# Reshaping a minibinder against an Arsenophonus phage membrane protein

A tryptophan on a helix marks this site on a phage membrane protein from Arsenophonus. Around it lie a tyrosine, two aspartates and a loop bearing neighboring threonines. The binder was a 72-residue helical miniprotein. All structures and binding effects described here were predicted by computation, and none was measured.

Target sequence: MNDLIKILQLYSPLISLLTFFLGLYIGNKHAIGRDKRQEFNERAEPIIDYFDYMQSWFEQRGFTTAFLLPESAITCLMRRLSKRQQKRFEALICQYQSTFNQLKHEKSRTDEAYNLLLKQVADIKLFLRLK

Starting binder: SNNLTRRERRERIRDLREDIRQTKRFLRRAQRKYRRAKRRGAPRARIRKLRRYIRKAKRGIAYLKEQLAELQ

Backbone model:
């Protein structure tokens, strides 16, 4: 009995140190993960703001060329994506841009075309939230 | 950028005038929504969003008028 207690007392400081360092390691990993997500969200903000504004236009079945896709912000955000994510995000942007360019022709501005643009905007915004 | 044919120039002018008309319409709608939101005590985030949309639409009109002036 007393020998077991002495052994536990001898190793207790080591167990405490290991638990403390494990706690620091886990806490540090969680903090780093949060910081990277916060930085990504900040880089995505101008892109989301553009699409929110254009969504309001497409909901009203309006079309404007006065507000340009924020290519600089998109390029900056792309650097924070994996190659697989870059490829998917590029495809989403290209699909949107292709449909947008088609609507430059007034006869192409059908209800179906606006619904497609709204879906493409929603897909882009979802990508930015979940990636 | 000024190497347009006469036909392309006329089409571009027509498109810019329509874009300005639609942007003025959007601006009026955004201003009405803003006034209604303030009267109803809507959340501050919604009021700030509508104020941003009003600013963007005004800047858009100015940009489009500049583009139109370059063709005339």
């Amino acid at each position: 009995m007393n020998d077991l207690i002495k052994i536990l007392q001898l190793y207790s400081p080591l167990i405490s140190l290991l638990t403390f360092f494990l706690g620091l390691y886990i806490g540090n990993k969680h903090a780093i993960g949060r910081d990277k997500r916060q930085e990504f969200n900040e880089r995505a903000e101008p892109i989301i703001d553009y699409f929110d504004y254009m969504q309001s236009w497409f909901e009203q079945r309006g079309f404007t060329t006065a507000f340009l896709l924020p290519e600089s912000a998109i390029t900056c955000l792309m650097r924070r994506l994996s190659k697989r994510q870059q490829k998917r995000f590029e495809a989403l942007i290209c699909q949107y841009q292709s449909t947008f360019n088609q609507l430059k022709h007034e006869k192409s501005r059908t209800d179906e075309a606006y619904n497609l643009l709204l879906k493409q905007v929603a897909d882009i915004k979802l990508f930015l939230r979940l990636k | 950028s000024n190497n347009l044919t006469r036909r392309e120039r006329r089409e571009r002018i027509r498109d810019l005038r329509e874009d300005i008309r639609q942007t003025k319409r959007f601006l009026r709608r955004a201003q009405r929504k803003y006034r209604r939101a303030k009267r109803r005590g809507a959340p501050r985030a919604r009021i700030r969003k509508l104020r941003r949309y009003i600013r963007k639409a005004k800047r858009g009109i100015a940009y489009l008028k500049e583009q139109l002036a370059e063709l005339q």

In the starting model, the binder's first helix laid Gln22, Thr23 and Phe26 against target Trp57, while Asp19 reached the loop threonines. Its second helix ran from target Asp49, past the tyrosine, to Ala66. Both chains had a Tyr53. Each mutant was made from, and compared with, the best design so far.

## 1. Gln22→Arg, Arg29→Lys and Tyr53→Trp

Combining Gln22→Arg and Arg29→Lys in the first helix with Tyr53→Trp in the second greatly reduced predicted binding. Arg22 kept the glutamine's contacts but brought positive charge near target Arg109. Lys29 lost the hydrogen bond to target Gln60, and Trp53 lost the one to the target's Asp52 backbone. Any of these could have contributed.

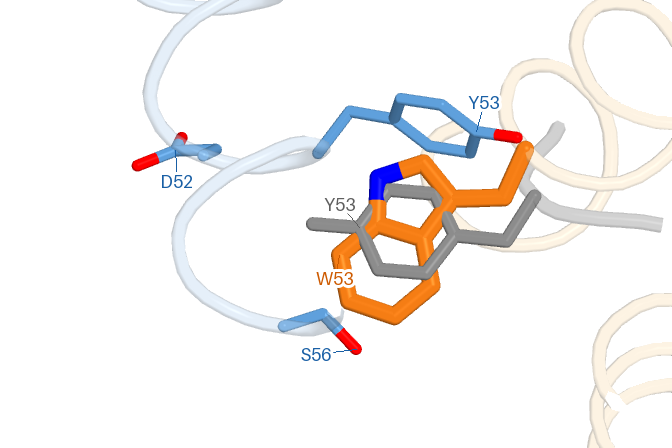
Tyr53→Trp beside target Asp52, Tyr53 and Ser56, with the old side chain gray, the new one orange and target residues blue. Here and below, any dashes link polar atoms that lie close in one sampled model; the text goes by what most predictions agree on, which may be fewer bonds.

## 2. Tyr63→Glu

With Tyr63→Glu in the second helix, the mutant was predicted to bind far more weakly. The tyrosine had rested on target Ala66, and the mutant could not be placed reliably. A carboxylate is probably a poor replacement for a ring covering a small nonpolar side chain.

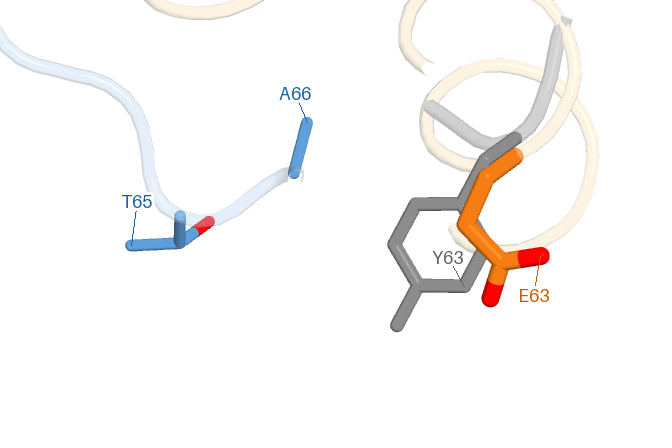
Tyr63→Glu near target Thr65 and Ala66.

## 3. Lys56→Met

The second-helix edit Lys56→Met was computed to be strongly unfavorable. Lysine had lain against target Tyr53 and Phe67 while forming a salt bridge with Asp49. Methionine preserved the aromatic contacts but gave up Asp49, a plausible cause of the drop. Binder Gln22 also lost its hydrogen bond to the target's Phe63 backbone.

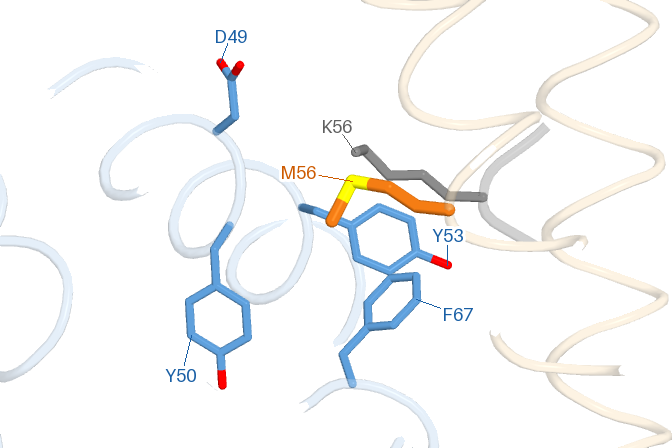
Lys56→Met among target Asp49, Tyr50, Tyr53 and Phe67.

## 4. Lys56→Glu

Predicted binding was much weaker after Lys56→Glu. No dependable model of the complex emerged, but the charge reversal would be expected to turn attraction to target Asp49 into repulsion.

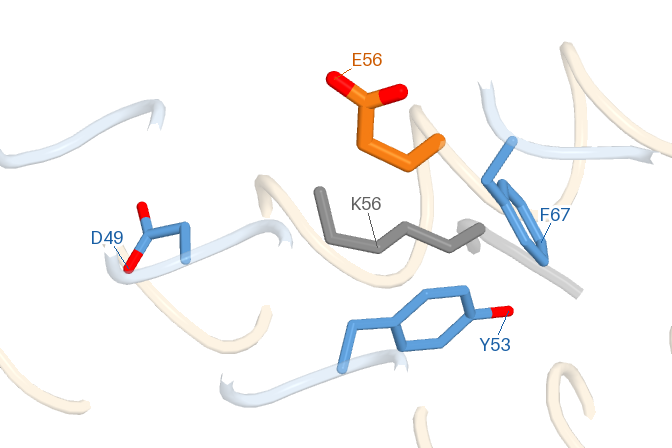
Lys56→Glu with target Asp49, Tyr53 and Phe67.

## 5. Lys33→Gln, Ala57→Glu and Leu64→Gln

Lys33→Gln in the first helix, together with Ala57→Glu and Leu64→Gln in the second, sharply reduced predicted binding. Lys33 and Ala57 had only grazed target Gln60 and Tyr53, respectively, while Leu64 had covered target Ala66. The mutant's placement was uncertain. Losing nonpolar cover or crowding the tyrosine with an acid might explain the result.

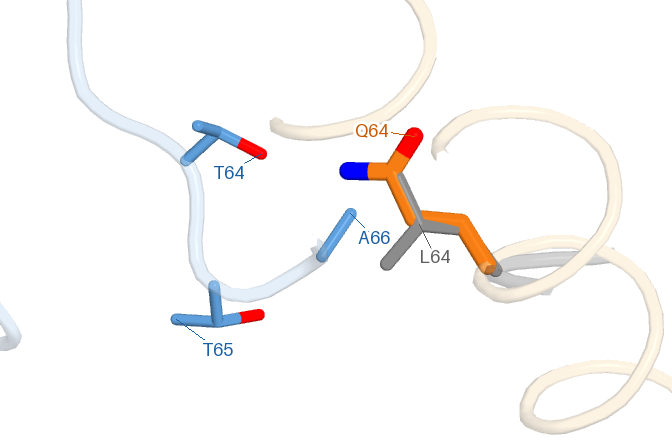
Leu64→Gln near target Thr64, Thr65 and Ala66, with the mutant laid onto the earlier design's pose.

## 6. Asp19→Glu

With Asp19→Glu in the first helix, the mutant was predicted to bind more tightly. Aspartate had already hydrogen-bonded to target Thr64 and Thr65, including the Thr65 backbone. Glutamate kept these bonds, reached the target's Ala66 backbone and extended its packing from Thr64 to Thr65. Its extra methylene apparently let the carboxylate fit the loop more fully. Elsewhere, binder Tyr53 gained packing against target Asp52. This became the best design so far.

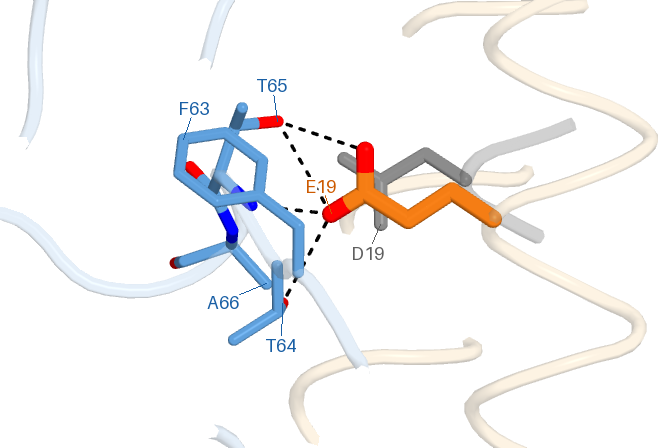
Asp19→Glu beside target Phe63, Thr64, Thr65 and Ala66.

## 7. Thr23→Asn, Arg59→Gln and Gly60→Asn

Thr23→Asn in the first helix, with Arg59→Gln and Gly60→Asn in the second, made predicted binding far weaker. Asn23 stayed against target Trp57 and added a hydrogen bond to Thr64. Where glycine had scarcely met the target, Asn60 pressed on Ala66 and hydrogen-bonded to target Tyr53. Gln59 lost a glancing contact with target Phe67, and binder Tyr53 lost its packing against target Asp52. These modest losses did not readily explain so large a drop.

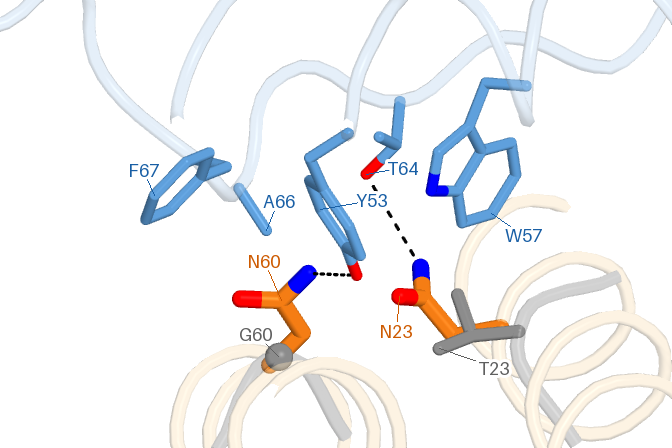
Gly60→Asn and Thr23→Asn with target Tyr53, Trp57, Thr64, Ala66 and Phe67.

## 8. Glu19→Asp, Thr23→Asn and Gly60→Asn

The combination of Glu19→Asp, Thr23→Asn and Gly60→Asn was computed to be highly unfavorable. The shorter acid no longer reached the target's Ala66 backbone. Asn23 again bonded to target Thr64, and Asn60 leaned on target Ala66, while binder Tyr63 lost contact with that alanine. Binder Tyr53 stopped packing against target Asp52, and binder Glu18 came near the like-charged target Glu106. No single edit could be blamed.

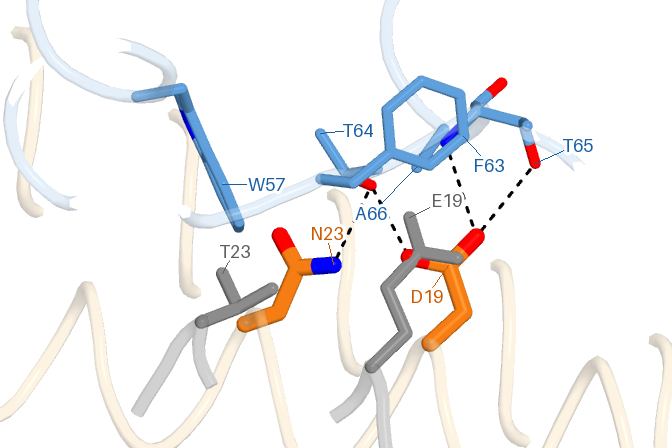
Glu19→Asp and Thr23→Asn with target Trp57 and Phe63 through Ala66.

## 9. Gln22→Asn, Phe26→Arg and Tyr53→Phe

A mutant carrying Gln22→Asn, Phe26→Arg and Tyr53→Phe was predicted to bind much more weakly, and it had no reliable bound arrangement. From the first helix, Phe26 had spanned target Tyr53, Ser56, Trp57 and Gln60, a surface that probably suits a ring better than a charge. However, the other edits shortened a side chain resting on target Trp57 and removed the hydroxyl available to the target's Asp52 backbone.

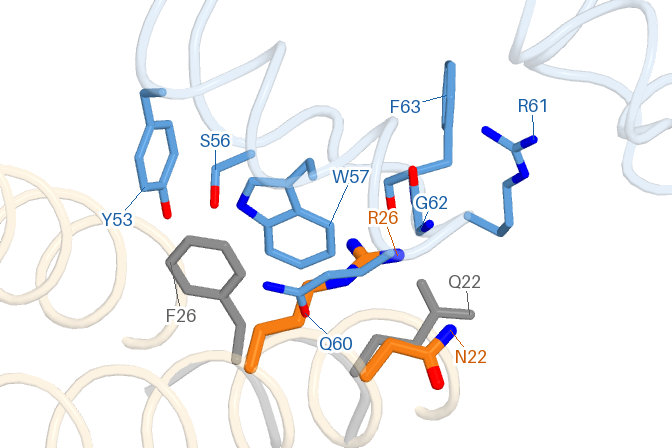
Phe26→Arg and Gln22→Asn near target Tyr53, Ser56, Trp57 and Gln60, with the mutant laid onto the earlier design's pose.

## 10. Lys56→Phe

Lys56→Phe left predicted binding essentially unchanged. The salt bridge disappeared, but the ring lay against target Asp49 as well as Tyr53 and Phe67, and binder Arg52 gained packing against that aspartate. This broader contact, absent with methionine in the starting design, may have offset the lost charge pair. The best design so far kept its lysine.

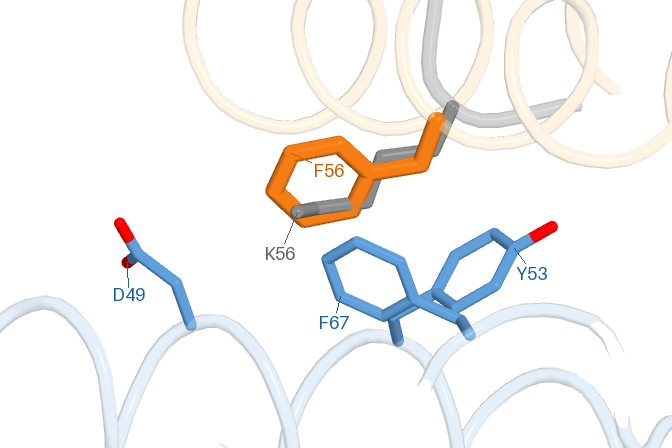
Lys56→Phe with target Asp49, Tyr53 and Phe67.

## 11. Gly60→Asn

On its own, Gly60→Asn greatly reduced predicted binding. Asparagine hydrogen-bonded to target Tyr53 and rested on Ala66, while binder Arg29 lost its packing against target Gln60. Glycine, having no side chain, may let the second helix sit close to the loop. This edit could also account for the earlier drops in mutants that contained it.

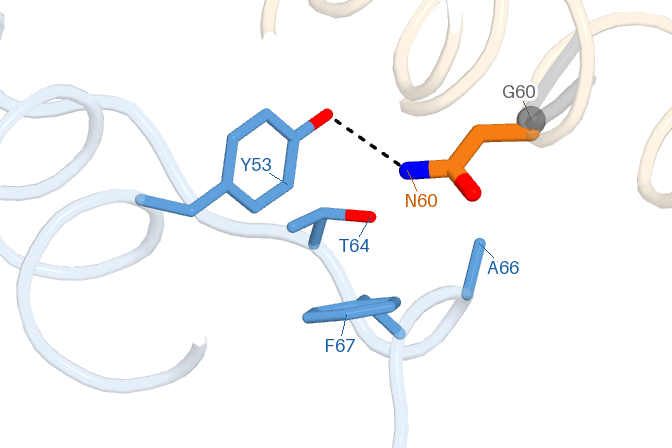
Gly60→Asn near target Tyr53, Thr64, Ala66 and Phe67, with the old binder laid onto the new pose.

## 12. Arg12→Asn, Lys56→Thr and Ala57→Glu

Predicted binding was far weaker with Arg12→Asn, Lys56→Thr and Ala57→Glu, and the complex could not be modelled with confidence. Arg12, in the first helix, had made no lasting contact, so suspicion fell on the other edits. Threonine lacks lysine's reach and charge, and glutamate would add bulk and an acid beside target Tyr53.

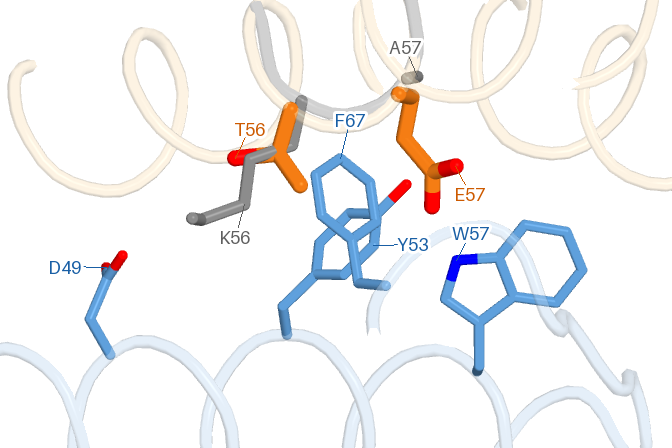
Lys56→Thr and Ala57→Glu near target Asp49, Tyr53, Trp57 and Phe67, with the mutant laid onto the earlier design's pose.

## 13. Arg59→Ile

After Arg59→Ile in the second helix, predicted binding was about the same. Isoleucine settled against target Phe67, which arginine had only brushed, but binder Arg29 lost its packing against target Gln60. The added nonpolar contact brought no evident net benefit, and the edit was not kept.

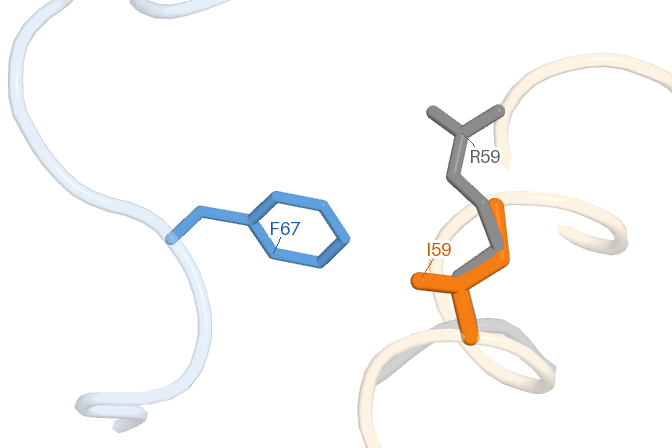
Arg59→Ile beside target Phe67.

## 14. Thr23→Asn, Lys33→Leu and Lys56→Phe

Together, Thr23→Asn, Lys33→Leu and Lys56→Phe improved predicted binding. Asn23 retained threonine's contact with target Trp57 and added a hydrogen bond to Thr64. Phe56 traded the salt bridge for packing across target Asp49, Tyr53 and Phe67, with binder Arg52 also resting on the aspartate. Leu33 lost lysine's faint contact with target Gln60.

Because Phe56 alone had been neutral, the Asn23 bond was a plausible source of the gain, although no mutant isolated it. All three edits entered the best design so far.

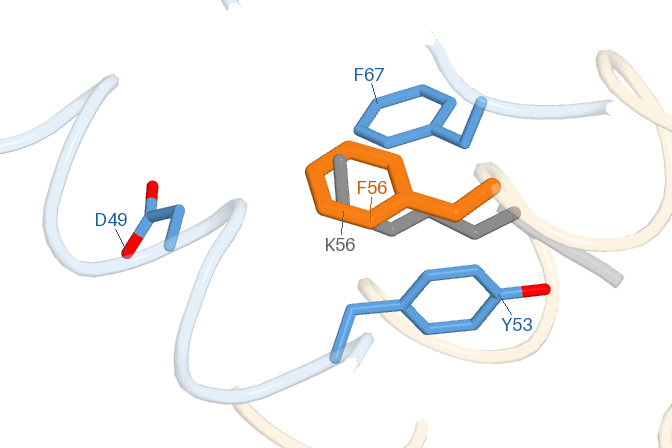
Lys56→Phe among target Asp49, Tyr53 and Phe67.

## 15. Asn23→Ile

The first-helix edit Asn23→Ile was computed to be strongly unfavorable. Asparagine had linked target Trp57 and Thor64, whereas the mutant found no trustworthy placement. Isoleucine cannot form the side-chain hydrogen bond, but threonine had been tolerated without that bond, so greater bulk or lost polarity probably mattered too.

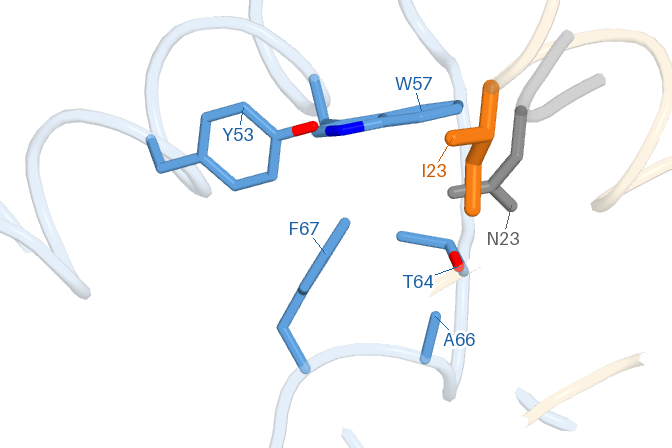
Asn23→Ile with target Tyr53, Trp57, Thr64, Ala66 and Phe67.

## 16. Gln22→Glu, Phe56→His and Ala57→Trp

With Gln22→Glu, Phe56→His and Ala57→Trp, the mutant was predicted to bind far more weakly, and its position on the target was unresolved. Ala57 had been close enough for a backbone hydrogen bond to target Tyr53, so tryptophan may not have fit. Charge beside target Trp57, or a smaller, more polar ring against target Tyr53 and Phe67, could also have contributed.

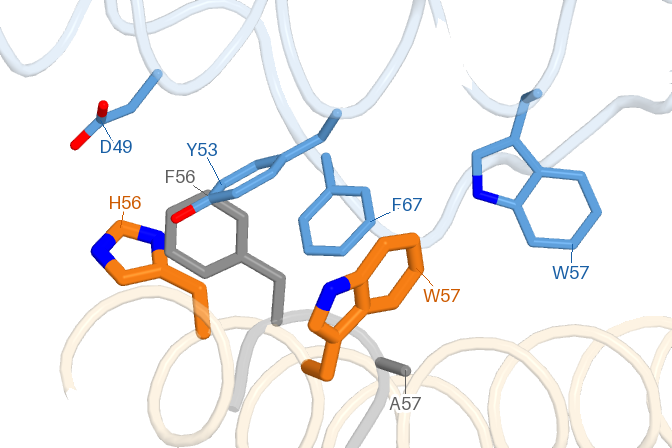
Phe56→His and Ala57→Trp near target Asp49, Tyr53, Trp57 and Phe67.

## The resulting design

Mutant 14 was the best overall, carrying Asp19→Glu, Thr23→Asn, Lys33→Leu and Lys56→Phe. Its predicted binding was far stronger than the starting design's, and its interface was modelled with confidence.

Final binder: SNNLTRRERRERIRDLREEIRQNKRFLRRAQRLYRRAKRRGAPRARIRKLRRYIRFAKRGIAYLKEQLAELQ

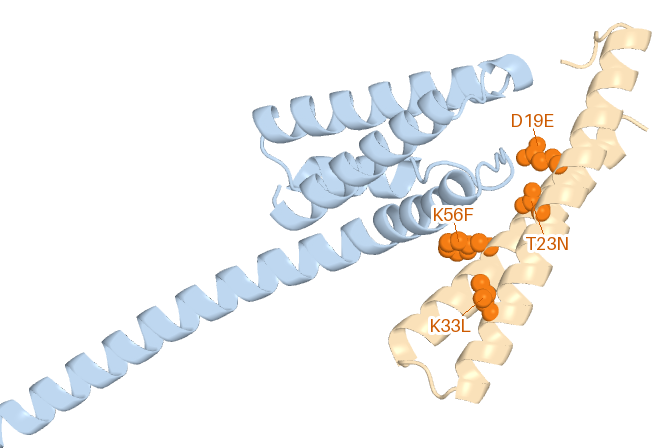
The whole final complex, with the target pale blue, the binder pale orange and side chains that differ from the start as orange spheres.

## What this target wants from a binder

At the target's Thr64–Ala66 loop, the predictions favored polar side chains with enough reach. Glutamate at binder position 19 had the clearest support, while asparagine at 23 was favored only as part of a combination. Binder Tyr63 and Leu64 supplied nonpolar cover for target Ala66.

Along the target helix, binder Gln22, Asn23 and Phe26 surrounded Trp57, binder Tyr53 bonded to the Asp52 backbone, and binder Arg52 paired with Asp49. Binder position 56 accepted lysine or phenylalanine, each of which engaged target Asp49 along with Tyr53 and Phe67. The predictions also favored keeping glycine at binder position 60 and, less certainly, alanine at 57.

The single edits computed to be unfavorable were methionine or glutamate at 56, glutamate at 63, isoleucine at 23 and asparagine at 60, the last despite its added hydrogen bond.